The target is Spx from Streptococcus, a regulatory protein that acts on transcription by binding RNA polymerase. The site is mostly helical, a hydrophobic patch bordered by charged and polar side chains.

Target sequence: MLSFLNQVEAAYEKGADAVAILASYKSFKDVVKSKGQERQIVRDFEAVSGYSTYRVVKAARDKGKGVIRFGN

The starting design is an 80-residue minibinder: SREEEYHRVAQRIRAAIERGDSREVERLIAEYVRKFGGGDFDSIYVKMLMVSLRILFRKQGIHMSPEEIFAYVRRAVANN

Here is the predicted structure of the unmutated complex.
């Protein structure tokens, strides 16, 4: 369940594999009850942590393969 | 809406941590767990909160294991 959020954390901190990010996001969507719950969880996570799940997923999709790293 | 209320509590938690207001942090955590997590530490909302808190505390130089953050959240609820 929380694997996706840990992948987002990794993308900001040490780097995360784009394929692993996308796989964990798919699994996360299968576990949440609705798109509304997904949006709320993601939004509150960003409000507390400061990390954007949208940016991480978009970067992973745009790159397709390889490491996503925002913590320059 | 209830969803906007949840979001405002989350924003207040971040702000309270950043200004070092420990009492307010614990009060807001208890509010979030009770109102939005249903008092259930296994709820997806509380699990998300714990991951996000660990990240935010680390940014402030406070390093907590998953077990330590869970104990902190439980204590916040117990004391409020």
């Amino acid at each position: 369940m929380l694997s996706f959020l840990n992948q987002v954390e990794a993308a900001y901190e040490k780097g995360a594999d784009a394929v692993a990010i996308l796989a964990s996001y798919k699994s996360f969507k299968d576990v949440v009850k609705s798109k509304g719950q997904e949006r709320q969880i993601v939004r509150d996570f960003e409000a507390v942590s400061g990390y954007s799940t949208y940016r991480v997923v978009k970067a992973a999709r745009d790159k397709g393969k390889g490491v996503i790293r925002f913590g320059n | 809406s209830r969803e906007e209320e949840y979001h405002r509590v989350a924003q207040r938690i971040r702000a309270a941590i950043e200004r070092g207001d420990s009492r307010e942090v614990e009060r807001l955590i208890a509010e979030y767990v009770r109102k939005f997590g249903g008092g259930d530490f296994d709820s997806i909302y509380v699990k998300m909160l714990m991951v996000s808190l660990r990240i935010l505390f680390r940014k402030q130089g406070i390093h907590m294991s998953p077990e330590e953050i869970f104990a902190y959240v439980r204590r916040a609820v117990a004391n409020n």

The binder's third helix covers the patch around target Ile41, Phe45 and Val48, while its first helix lies beside target Gln40, Arg43 and Asp44. All structures and binding effects here are computed and would need confirming by experiment.

Trial 1 is Ala10Leu + Arg54Asp. Binder Ala10 rests against target Asp44, and binder Arg54 forms a salt bridge with target Glu9. Predicted affinity is far lower than for the start, and no reliable complex emerges. Leucine may crowd Asp44 and aspartate may repel Glu9, but the two effects cannot be separated.

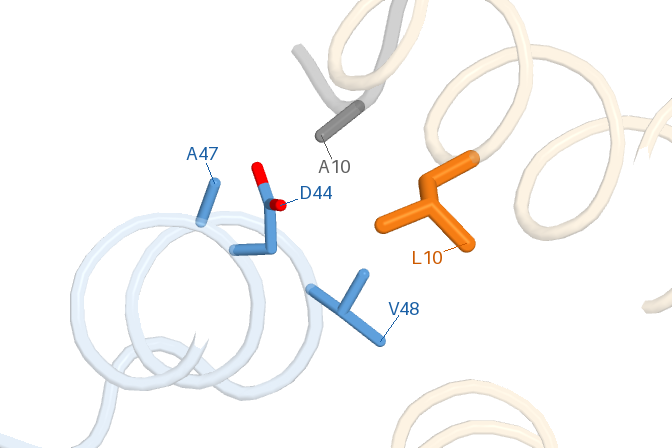
Ala10Leu near target Asp44, Ala47 and Val48, with the old side chain gray, the new one orange and target residues blue. Only one of the repeated predictions is pictured each time, with dashes for its possible hydrogen bonds; the description keeps to bonds found in a majority of the models.

Trial 2, Lys47Gly, removes a third-helix side chain that lies against target Leu2. Predicted binding is about unchanged. Glycine only grazes Leu2, and binder Tyr45 loses its packing against target Gln40, so these contacts seem to contribute little. The start remains the running best.

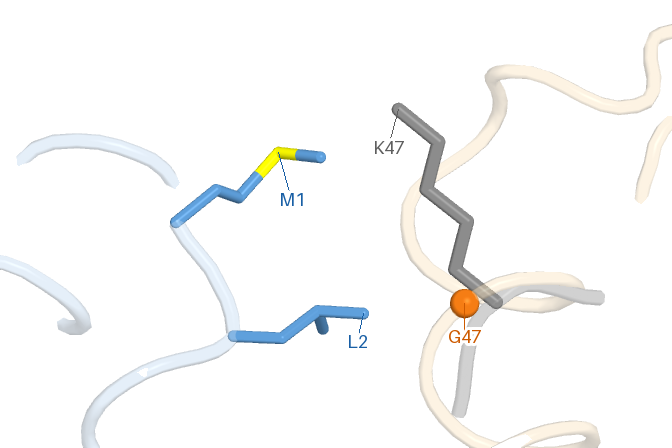
Lys47Gly beside target Met1 and Leu2.

Trial 3 is Ala10Met + Leu56Ile, at positions that touch target Asp44 and Val48 respectively. The variant is a much poorer predicted binder and cannot be placed with confidence. Methionine may be too long, or the β-branched isoleucine may fit the third helix less well.

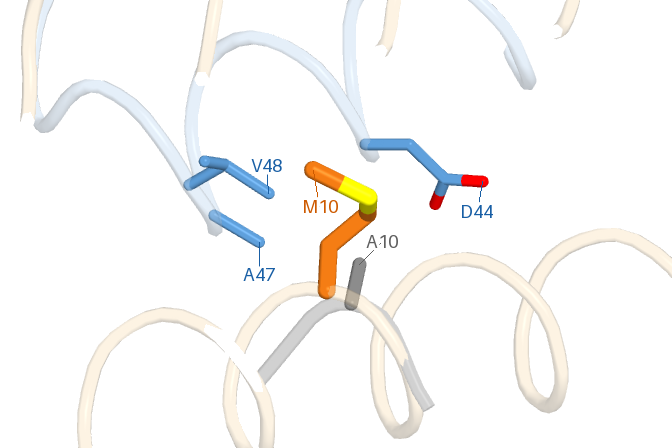
Ala10Met laid onto the earlier design's pose, with target Asp44, Ala47 and Val48.

In trial 4, Ser52Ala changes a third-helix residue that sits against target Phe45 and Val48. The replacement is predicted to strengthen binding greatly. Alanine keeps the same partners, although binder Lys47 loses its contact with target Leu2. A hydroxyl is costly to bury among nonpolar groups and alanine favors a helix, which together probably explain the gain. This variant becomes the running best, and Ala52 is carried forward.

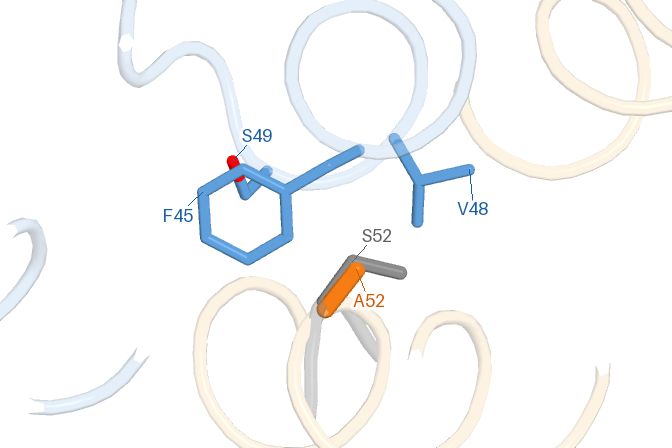
Ser52Ala with target Phe45, Val48 and Ser49.

Trial 5 is Tyr45Leu. In the running best, this third-helix tyrosine lies across target Gln40 and Ile41. The variant is predicted to bind far more weakly. Leucine makes no consistent contact and the binder sits differently on the target, suggesting that the ring helps set its orientation.

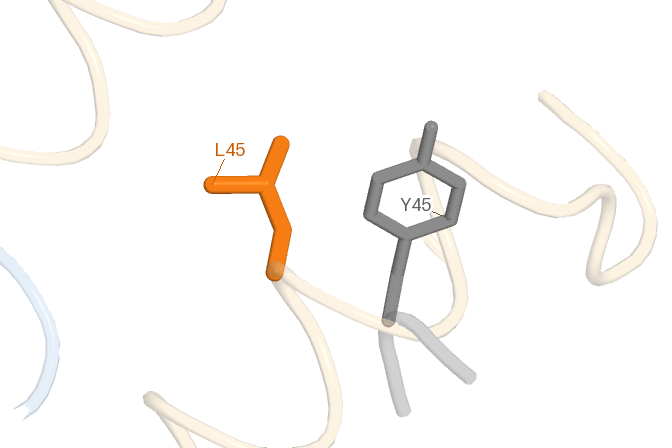
Tyr45Leu, with the old binder laid onto the new pose and no target residue near enough to draw.

Trial 6, Leu49Phe, enlarges a third-helix residue that just brushes target Val48. Predicted affinity is much lower. Phenylalanine finds no lasting partner on the target. Losing so light a contact hardly explains the result, and the ring may instead disturb the binder's own packing.

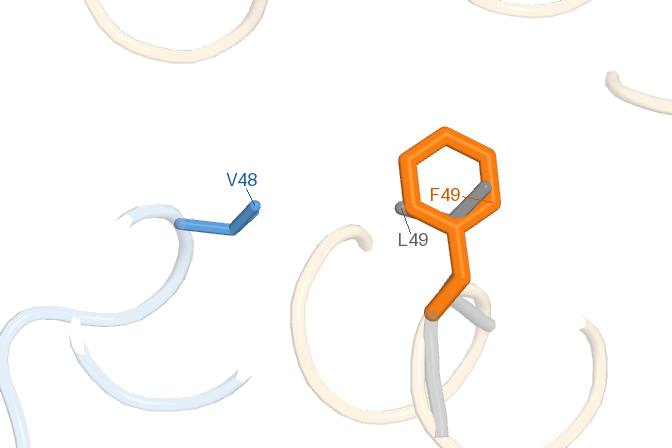
Leu49Phe near target Val48.

Trial 7 makes the single replacement Ala10Tyr, where the binder's methyl group meets target Asp44. It is predicted to weaken binding severely, leaving no dependable bound arrangement. The likely cause is lack of room, which would also fit the variants carrying leucine and methionine here.

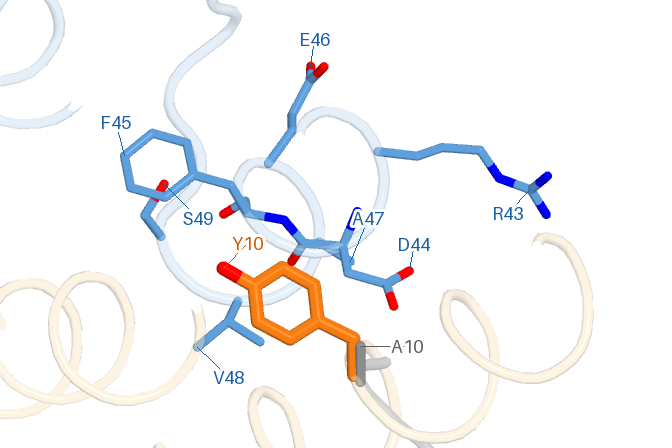
Ala10Tyr laid onto the earlier design's pose, along target Arg43 to Ser49.

Trial 8 is Lys59Thr. The binder's lysine hydrogen-bonds to the backbone of target Ser49 and leans on target Tyr51. This variant is a far poorer predicted binder. Threonine holds neither contact, probably because it is too short to offer both a hydrocarbon stem to the ring and a donor to the backbone.

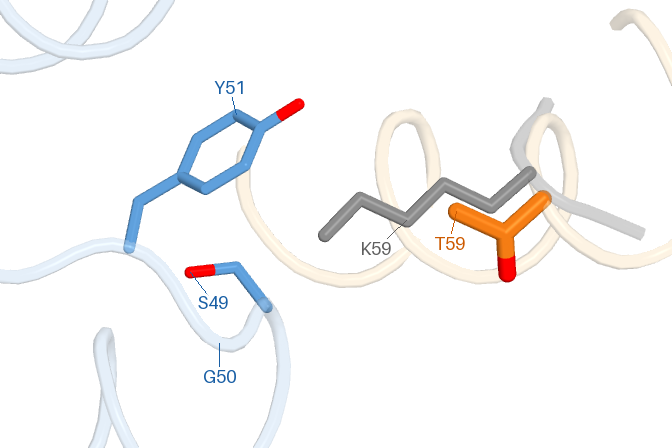
Lys59Thr with target Ser49, Gly50 and Tyr51.

Trial 9, Glu4Leu + Arg14Phe, alters the first helix. Binder Glu4 forms a salt bridge with target Arg43, while binder Arg14 touches target Val48 and hydrogen-bonds to its backbone. Predicted affinity is far lower, and the binder's placement becomes uncertain. Neither new side chain can supply those polar interactions, so either replacement could be responsible.

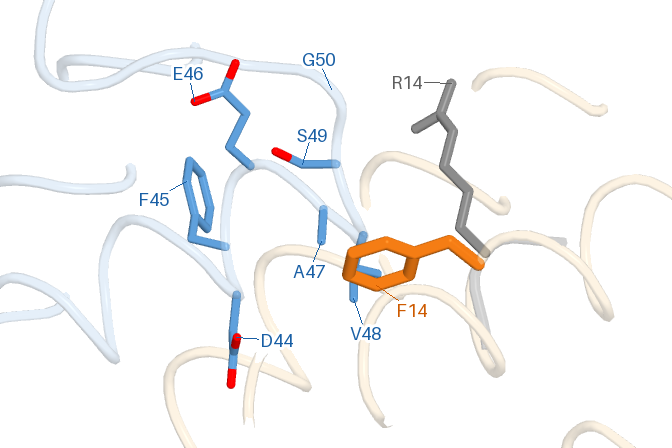
Arg14Phe laid onto the earlier design's pose, along target Asp44 to Gly50.

In trial 10, Ile55Leu changes a third-helix residue nestled among target Glu9, Phe45, Ser49 and Tyr51. The variant is predicted to bind much more weakly, with no well-defined complex. The two side chains are isomers, so this pocket appears to select for shape as well as hydrophobicity.

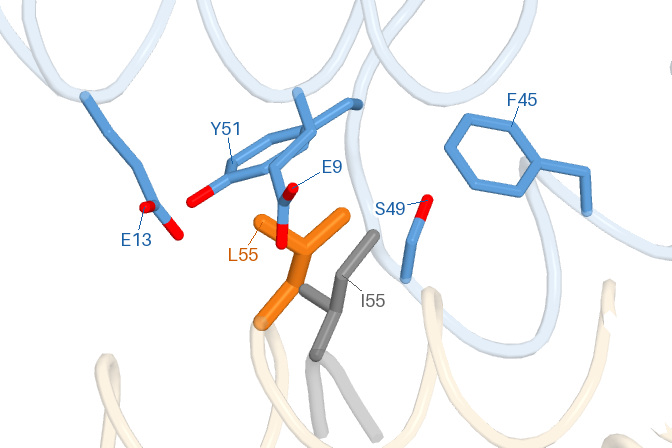
Ile55Leu among target Glu9, Glu13, Phe45, Ser49 and Tyr51.

Trial 11 is Arg14Lys + Lys59Leu. The original residues hydrogen-bond to the target backbone at Val48 and Ser49 respectively, and also touch target Val48 and Tyr51. Together the replacements are predicted to weaken binding sharply, and no trustworthy contacts can be assigned. Leucine's side chain cannot donate a hydrogen bond, a plausible cause given Lys59Thr, though lysine's shorter reach at position 14 may also matter.

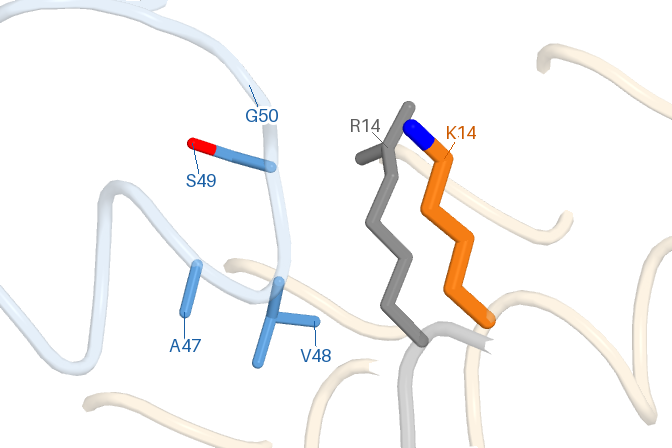
Arg14Lys near target Ala47, Val48, Ser49 and Gly50.

Trial 12, Ala10Ser, adds a hydroxyl to the binder residue facing target Asp44. Predicted affinity is about the same. Serine still fits against Asp44, although binder His7 loses its hydrogen bond to that residue. Small size seems to be the main requirement at position 10. The running best keeps alanine.

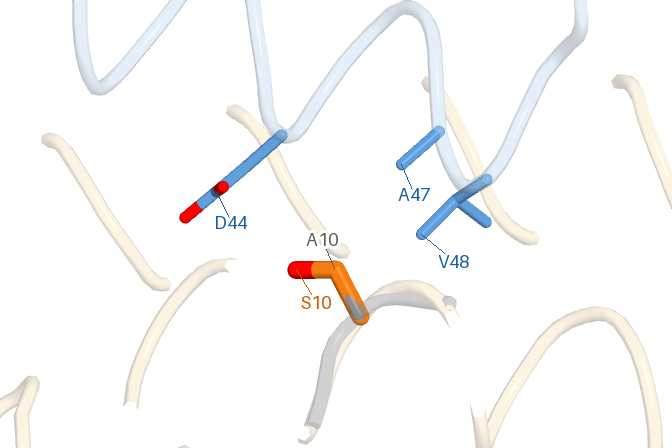
Ala10Ser with target Asp44, Ala47 and Val48.

Trial 13 is Ile44Trp + Ala52Phe. Binder Ile44 contacts target Met1 and Ile41, and binder Ala52 contacts target Phe45 and Val48. The result is a much poorer predicted binder with no settled position on the target. Either ring could prop the third helix away from the patch.

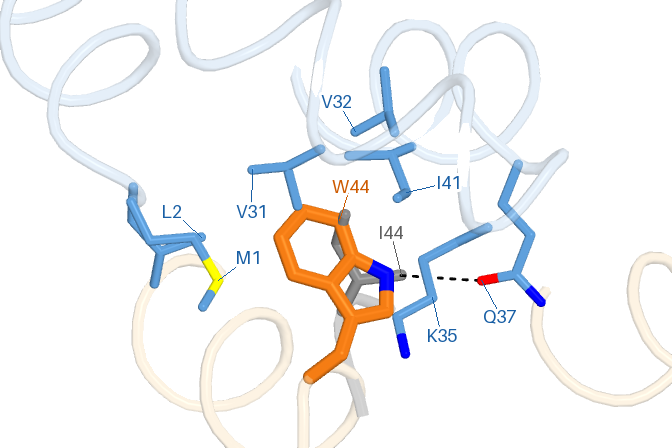
Ile44Trp with nearby target residues, including Met1, Leu2, Gln37 and Ile41.

Trial 14 is Lys47Arg + Leu53Glu. In the running best, binder Lys47 rests on target Met1, and binder Leu53 only skims target Val48. Predicted affinity is far lower, and the modelled complex is unreliable. Because position 47 tolerates glycine, suspicion falls on the glutamate, which may put a charge in nonpolar surroundings, but no variant isolates it.

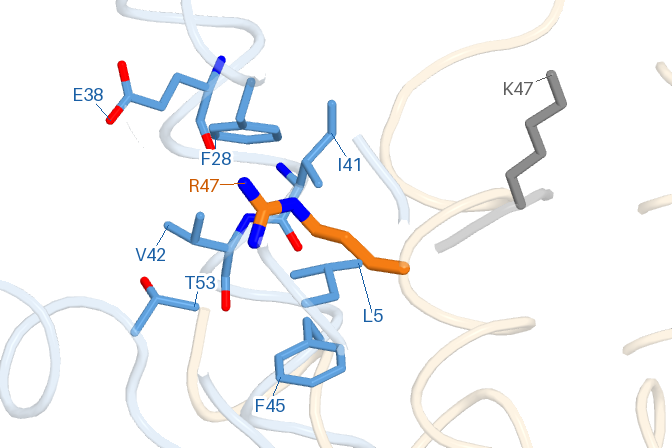
Lys47Arg laid onto the earlier design's pose, with target residues including Leu5, Phe28, Ile41 and Phe45.

Trial 15 is His7Arg + Ala10Ile. Binder His7 lies against target Arg43 and hydrogen-bonds to target Asp44, which binder Ala10 also touches. The variant is predicted to bind far more weakly and has no convincing binding mode. Crowding at position 10 would fit the earlier trials, and the new arginine may also be repelled by Arg43.

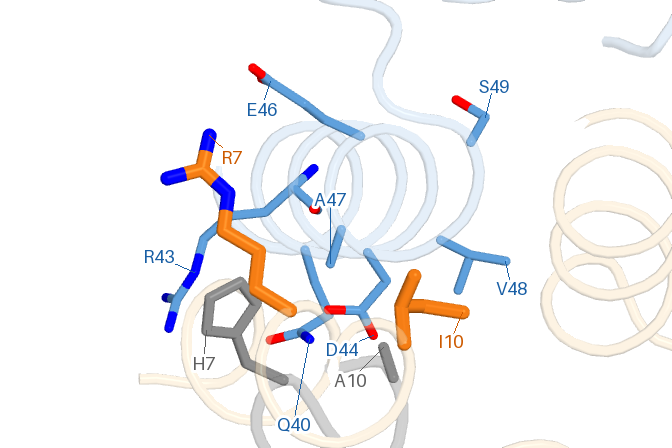
His7Arg + Ala10Ile laid onto the earlier design's pose, with target residues including Gln40, Arg43, Asp44 and Ala47.

Trial 16 is Tyr6Ser + His7Asn. Binder Tyr6 leans on target Gln40, next to the histidine that engages target Arg43 and Asp44. Predicted affinity is higher. Binder Ser6 still touches Gln40 and now hydrogen-bonds to it and to Asp44. Binder Asn7 hydrogen-bonds to the backbone of Arg43, and to Asp44 through both its side chain and its backbone. Elsewhere, binder Glu3 gains a salt bridge with target Arg39, and binder Arg54 regains the one it has with target Glu9 in the starting design. The smaller polar residues probably let the first helix form a better hydrogen-bond network, though neither can be credited alone. Both are carried forward.

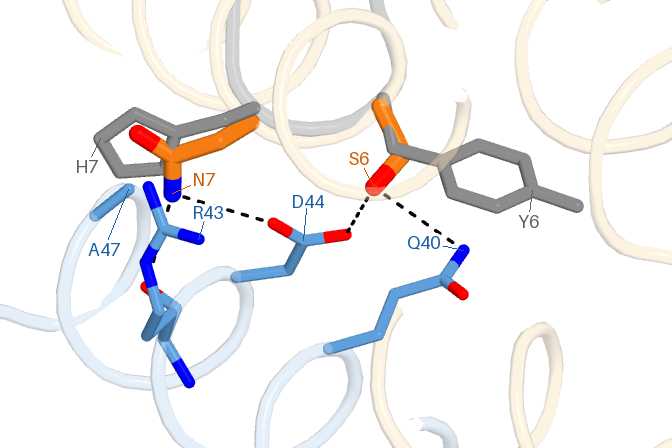
Tyr6Ser + His7Asn with target Gln40, Arg43, Asp44 and Ala47.

The best design overall carries Tyr6Ser + His7Asn + Ser52Ala. Its complex is modelled with confidence, and it is predicted to bind far more tightly than the start.

Final sequence: SREEESNRVAQRIRAAIERGDSREVERLIAEYVRKFGGGDFDSIYVKMLMVALRILFRKQGIHMSPEEIFAYVRRAVANN

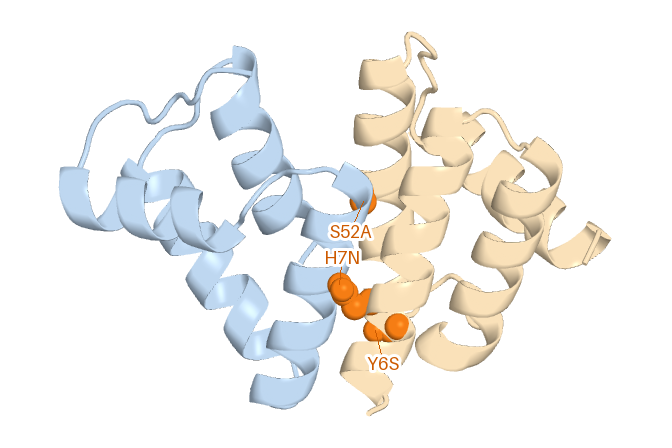
The final complex, with the target pale blue, the binder pale orange and the side chains from Tyr6Ser + His7Asn + Ser52Ala as orange spheres.

The predictions favor a closely fitted, nonpolar third helix over target Ile41, Phe45 and Val48. On the binder, that means alanine rather than serine at 52, isoleucine rather than leucine at 55, and tyrosine rather than leucine at 45. Binder Ile44, Met48 and Leu56 complete this surface, though none is tested alone. At the rim, the predictions favor a long hydrogen-bond donor, lysine, at binder position 59, and the best design pairs its Arg54 and Arg58 with the acidic edge at target Glu9 and Glu13.

Around target Gln40 and Asp44, the predictions favor compact polar residues, serine and asparagine together at binder positions 6 and 7, with alanine or serine at 10. Binder Arg14, which reaches the target backbone, seems worth keeping, although it is changed only in pairs. The changes to avoid are bulk at binder position 10, phenylalanine at 49 and a short side chain at 59. On the less certain evidence of paired replacements, so are large rings at 44 and 52 and acidic residues at 53 and 54.